Scientist: How does a binder grip a surface where greasy side chains lie between an acid and a base? That is the problem posed by this site on a DUF3143 domain-containing protein from Cyanobacteriota.

The target is: MNFPSADTPLYNHPLPLIEEWLDNLGCKQDPEELHCWSIETPQWQAKIALDVEEITVSYLNAGDNNGDLTRSFPYSLSREDIEAAVFSGP

The starting nanobody, numbered sequentially along its chain, is: QVQLQESGGGLVQAGGSLRLSCAASGRTSSLNNMGWFRQAPGKEREFVATVNWGDGNTVYADFVKGRFTLSRDNAKNMVYLQMNSLKPEDTAVYYCGAKSYHASSYHRELYDYWGQGTQVTVSS

Predicted starting complex, target first:
Amino acid sequence: MNFPSADTPLYNHPLPLIEEWLDNLGCKQDPEELHCWSIETPQWQAKIALDVEEITVSYLNAGDNNGDLTRSFPYSLSREDIEAAVFSGP
Amino acid sequence: QVQLQESGGGLVQAGGSLRLSCAASGRTSSLNNMGWFRQAPGKEREFVATVNWGDGNTVYADFVKGRFTLSRDNAKNMVYLQMNSLKPEDTAVYYCGAKSYHASSYHRELYDYWGQGTQVTVSS
Repeated sequence: MNFPSADTPLYNHPLPLIEEWLDNLGCKQDPEELHCWSIETPQWQAKIALDVEEITVSYLNAGDNNGDLTRSFPYSLSREDIEAAVFSGP
Repeated sequence: QVQLQESGGGLVQAGGSLRLSCAASGRTSSLNNMGWFRQAPGKEREFVATVNWGDGNTVYADFVKGRFTLSRDNAKNMVYLQMNSLKPEDTAVYYCGAKSYHASSYHRELYDYWGQGTQVTVSS
């Protein structure tokens, strides 16, 4: 129920809390690929993957030649750092 | 987009000094932090020093121990690293890095913009 402090490394969050965190930020879980999430804002849209050793974000059509721009962050970073890095957009 | 360009590297004897410069261009109004990292052969890129655009606060790695001073010229979007009392252990490629969002200032993974690096070699 209660989140660890925002400066806690993401790997110290149980998976249900990570999922709640993404849901609270407006992300939607893919019902067929449970580690995959998506978000759409007025300015950008992205797919987020909870991979084994890192969280990966792909900002759609934000890269070269209208390709995707992909960034990855280790789970050793704090929740607040990953939140700032991912949800600031491409 | 932000582009970063380093200068000022070179060969110097132990105990000597060098001054590194980094110029930022492009969409610089959104920058949160700008600073320096370094990478010796076979090692990870490690934090040296950074300055916050908003409040001017500087943060230094512990190994600096007062030997390096970071300064900036806000009007020119420049940061400078004055390196004094250089040791052979300071030999590395020095990279200017920048990020545009509020987050921890010393993790290399949070910096999105990087220069090409400038070599600093400190001989005994």

Colleague: The structures and binding effects here are a model's predictions, not measurements. The nanobody's CDR3 loop lies against a target helix bearing Asp81, Ala84, Ala85 and Ser88, and reaches Leu77 in a loop and Arg71 and Pro74 on a strand.

Scientist: Say we put Y101N+S104N+L110Y into CDR3. Gain, loss or no real change?

Colleague: A large predicted loss. Originally, the binder's Tyr101 covers the target's Ala84, Ala85 and Ser88, Ser104 hydrogen-bonds to Asp81, and Leu110 rests on Leu77 and Asp81. The mutant has no reliable placement, and the blame can't be divided.

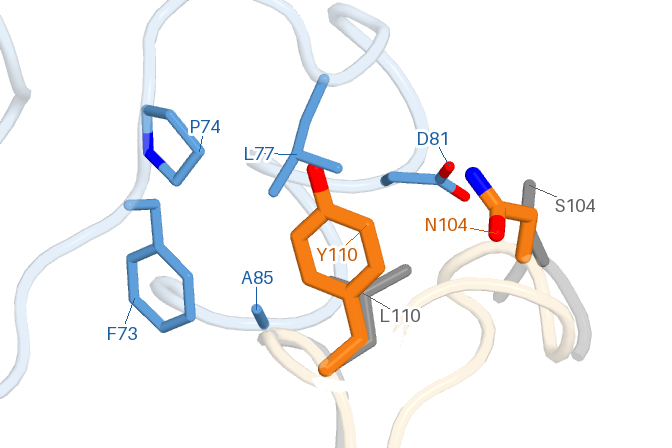
L110Y and S104N overlaid on the earlier pose near Phe73, Leu77 and Asp81, with old side chains gray, new ones orange and target residues blue. These views use one predicted model apiece and draw its polar contacts as dashes; some don't hold up in repeat predictions, and the text doesn't count them.

Scientist: How does A103W+S104N look?

Colleague: Poor: predicted binding deteriorates sharply. The binder's Ala103 and Ser104 both meet the target's Asp81. Larger side chains may crowd it, but the model finds no convincing pose to check.

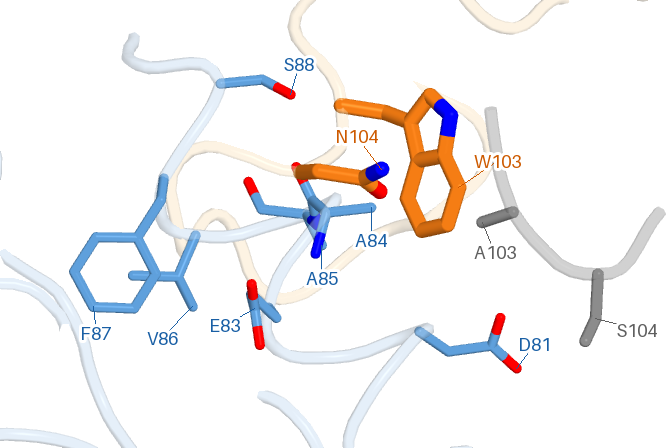
A103W and S104N overlaid on the earlier pose near target Asp81, Ala84 and Ala85.

Scientist: Characterise the outcome of D112P.

Colleague: Improved predicted binding, making it the current lead. The binder's Asp112 forms a salt bridge with the target's Arg71, which proline only grazes. The contacts don't explain the gain; perhaps proline's ring stiffens CDR3 usefully.

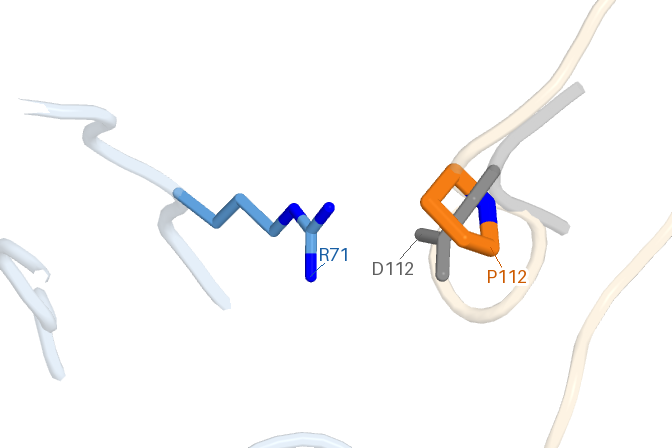
D112P beside target Arg71.

Scientist: Should I prioritize Y101N+S104Q+H107K?

Colleague: No, predicted binding falls far below the current lead's, with no dependable pose. This removes the binder's ring over the helix, lengthens its Asp81 partner, and replaces His107, which leans on the target's Leu77, with a flexible cation. Any could hurt.

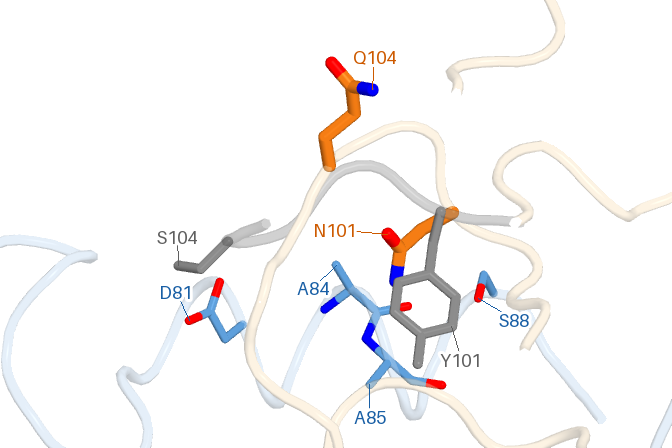
Y101N and S104Q near target Asp81, Ala84, Ala85 and Ser88.

Scientist: Suppose we make Y101F+H102P. Gain or loss?

Colleague: A predicted gain, and both mutations carry forward. The binder's Phe101 keeps the target's Ala84 and Ala85, and trades Ser88 for Phe73. Pro102 brushes Ala84, as histidine does, and also Ser88, while the binder's Tyr113 gains a hydrogen bond to Arg71. Shedding a hydroxyl may suit this nonpolar patch, though proline could also contribute.

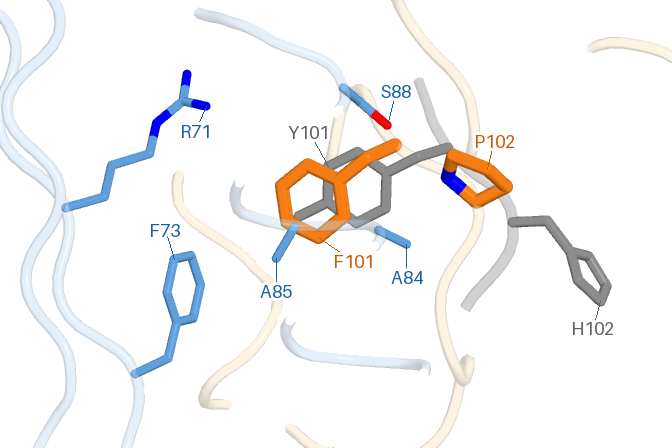
Y101F and H102P near target Arg71, Phe73, Ala84, Ala85 and Ser88.

Scientist: How does S104A look?

Colleague: Much weaker in the prediction. The binder keeps its backbone hydrogen bond to the target's Asp81 but loses the side-chain one. With nothing else mutated, the serine hydroxyl appears to be an important partner for that carboxylate.

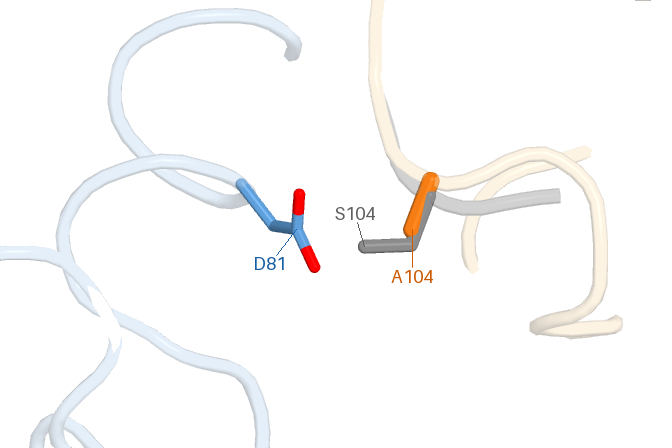
S104A beside target Asp81.

Scientist: Characterise L110S.

Colleague: Severely impaired predicted binding, with no settled pose. In the current lead, Leu110 nestles against the target's Phe73, Leu77 and Asp81. Small, polar serine presumably can't fill that largely greasy space.

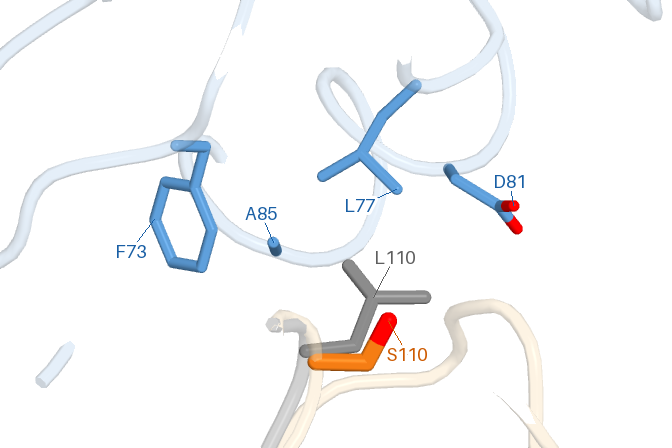
L110S overlaid on the earlier pose near target Phe73, Leu77 and Asp81.

Scientist: Is S104A+Y113R worth prioritizing?

Colleague: No, expected binding drops steeply. The hydroxyl bond to the target's Asp81 disappears again. The binder's Arg113 bonds to the backbone of the target's Pro90, but replaces tyrosine's hydrogen bond to Arg71 with a nearby like charge. S104A is costly alone, so arginine's share is unclear.

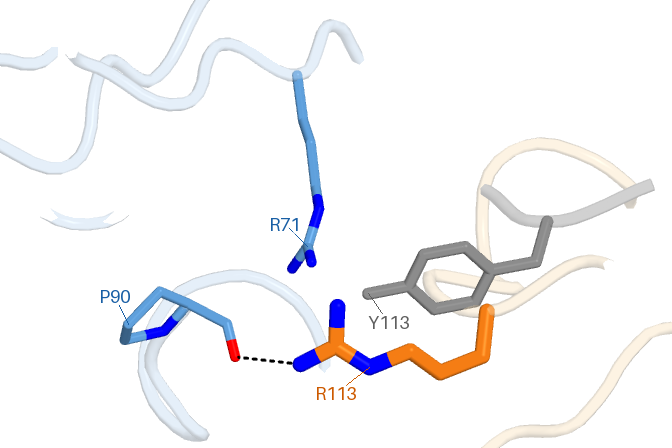
Y113R near target Arg71 and Pro90.

Scientist: Say we introduce N57S+S104A. Gain or loss?

Colleague: A large predicted loss. Binder position 57, in CDR2, makes no lasting contact as either residue. Ala104 again holds the target's Asp81 only through its backbone, which probably accounts for the result.

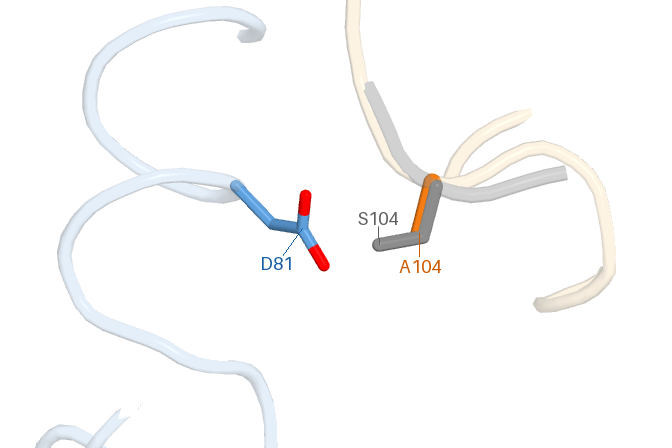
S104A next to target Asp81.

Scientist: How does F101L+A103N look?

Colleague: Modelled binding is much poorer, and the placement uncertain. Leucine is greasy but lacks the flat ring that binder Phe101 lays on the target's Phe73, Ala84 and Ala85. Asparagine adds polar bulk where Ala103 meets Asp81. Either could be responsible.

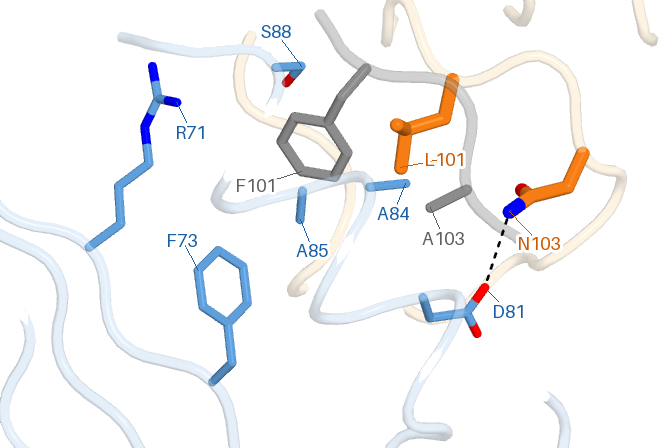
F101L and A103N near target Phe73, Asp81, Ala84 and Ala85.

Scientist: What is the outcome of F101M+E109Y?

Colleague: Badly impaired predicted binding, without a trustworthy pose. A flexible chain replaces the binder's ring at 101, and a bulky aromatic replaces Glu109, which rests on the target's Pro74. Their effects can't be separated.

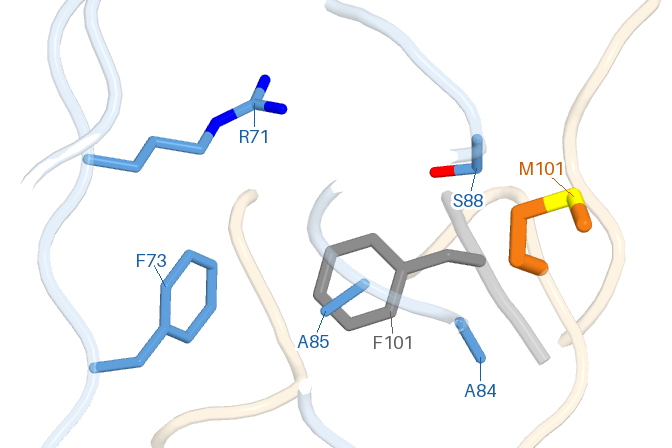
F101M near target Phe73, Ala84 and Ala85.

Scientist: Should I prioritize A103H+H107W?

Colleague: No, predicted binding falls a long way. Both binder residues grow, at 103 against the target's Asp81 and at 107 against Leu77. Crowding is plausible, though the model can't place this mutant with confidence.

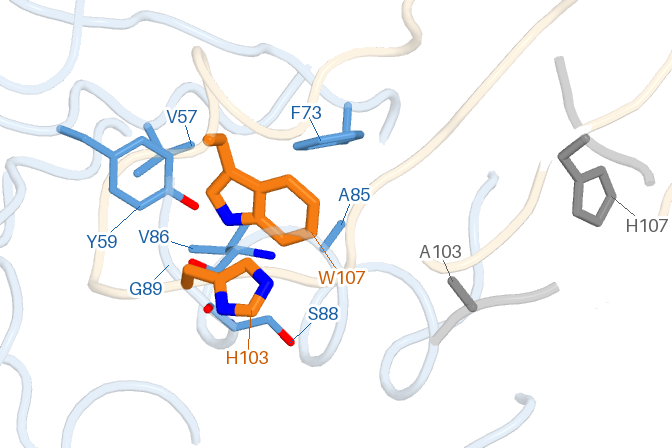
H107W and A103H overlaid on the earlier pose near target Tyr59, Phe73 and Ala85.

Scientist: Say we make N57S+S105D+E109D. Gain or loss?

Colleague: A predicted gain, so all three enter the current lead. The binder's shorter Asp109 keeps the target's Pro74 and adds Leu77. Positions 57 and 105 have no stable contact before or after. A snugger fit at 109 is possible, but no mutation is isolated.

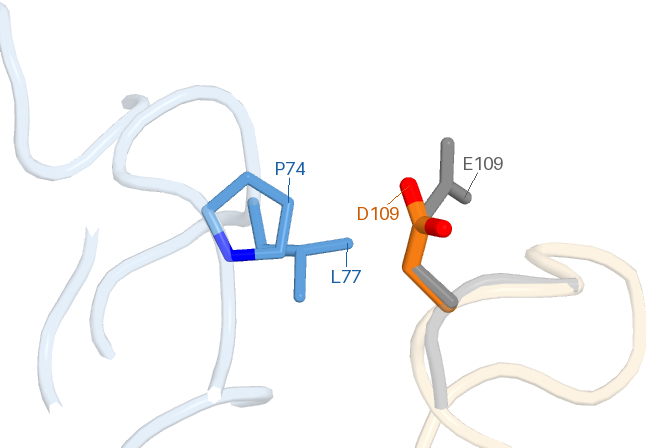
E109D beside target Pro74 and Leu77.

Scientist: How does D109S look?

Colleague: Predicted binding deteriorates greatly. The binder's serine still touches the target's Pro74 and Leu77, so contacts don't explain it. The negative charge, which glutamate also carries, may matter.

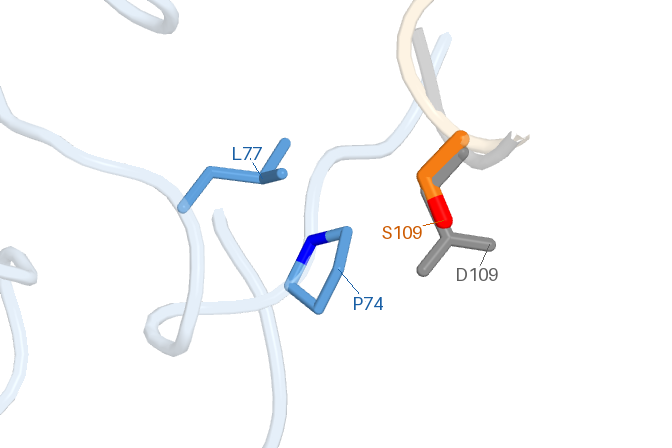
D109S beside target Pro74 and Leu77.

Scientist: Characterise F101M+D109K.

Colleague: Heavily impaired predicted binding, with no clear pose. The binder loses its ring against the target's helix and reverses its charge beside Pro74 and Leu77. That fits a need for the acid, but methionine clouds the comparison.

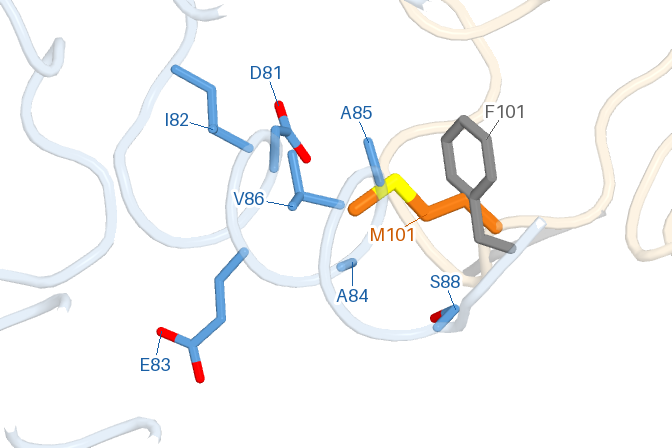
F101M overlaid on the earlier pose near target Ala84, Ala85 and Ser88.

Scientist: Would you prioritize H107Q+L110E?

Colleague: No, expected binding is far lower, and the pose unresolved. Both original binder residues lean on the target's Leu77. Glutamate at 110 would put a charge against Phe73 and near Asp81, probably unfavorably, though glutamine may also cost something.

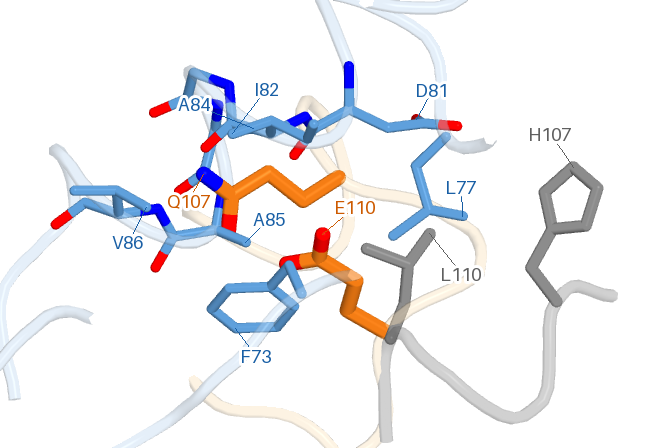
L110E and H107Q overlaid on the earlier pose near target Phe73, Leu77 and Asp81.

Scientist: Suppose we introduce F101Y+P112S+Y113G. Gain or loss?

Colleague: A predicted loss, though a more moderate one. The binder's Tyr101 keeps the target's Phe73 and Ala85 but loses Ala84. Pro112, which by now rests on Arg71, and Tyr113, which hydrogen-bonds to it, give way to residues with no lasting contact. A floppier loop might contribute too.

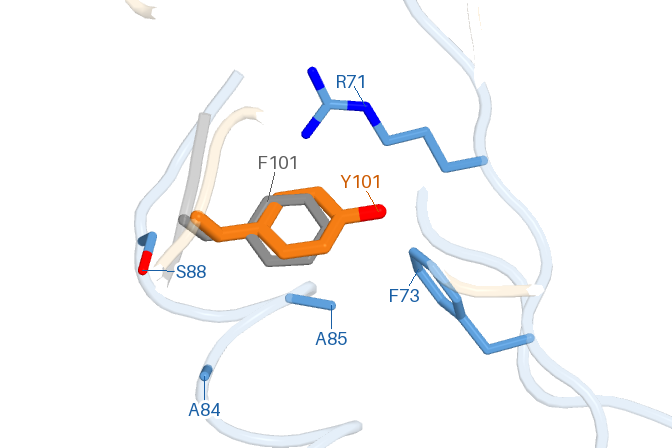
F101Y near target Phe73, Ala84 and Ala85.

Scientist: How does N32Y+K99R look?

Colleague: Promising: predicted binding improves, and both are kept. Neither binder position, 32 in CDR1 or 99 in CDR3, steadily touches the target before or after, so they may act by reshaping the loop. Phe101 trades the target's Phe73 for Ser88, and Tyr113 loses its bond to Arg71. The binder's Asp105 gains a backbone hydrogen bond to Asp81, despite their like charges being close.

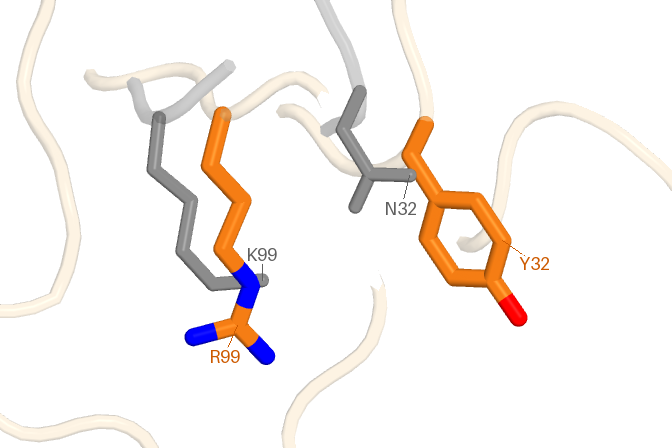
N32Y and K99R, with no target residue near enough to draw.

Scientist: Which design comes out best overall?

Colleague: That last mutant, carrying N32Y+N57S+K99R+Y101F+H102P+S105D+E109D+D112P. Its predicted binding is far better than the starting design's, with a confidently modelled interface.

Its sequence is: QVQLQESGGGLVQAGGSLRLSCAASGRTSSLYNMGWFRQAPGKEREFVATVNWGDGSTVYADFVKGRFTLSRDNAKNMVYLQMNSLKPEDTAVYYCGARSFPASDYHRDLYPYWGQGTQVTVSS

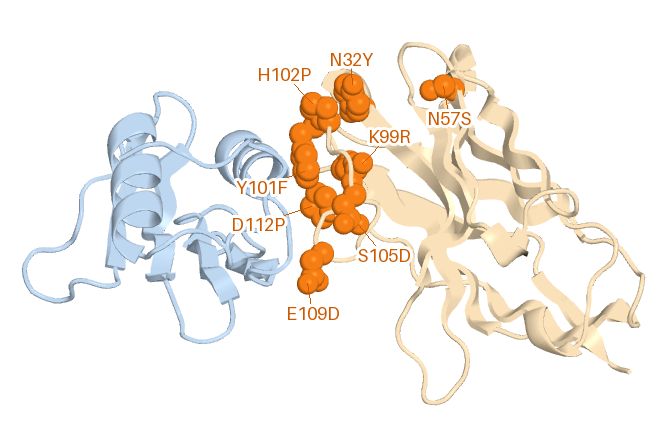
The final complex, with the target pale blue, the binder pale orange and side chains differing from the start as orange spheres.

Scientist: So what does this target want from a binder?

Colleague: The predictions favor a CDR3 that hydrogen-bonds to the target's Asp81 and covers the nonpolar surface around it. The clearest evidence is for binder Ser104, offering its hydroxyl to Asp81; greasy Leu110, against Phe73 and Leu77; and an acid at 109, beside Pro74. Proline at 112 is preferred even over a salt bridge to Arg71.

Combined mutations suggest, less firmly, an aromatic ring at 101 over Ala84 and Ala85, preferably phenylalanine with proline at 102, along with small Ala103 and His107 against Leu77. The predictions argue against removing the hydroxyl at 104, making 110 polar or dropping the charge at 109, and more tentatively against bulk at 103 or losing the ring at 101.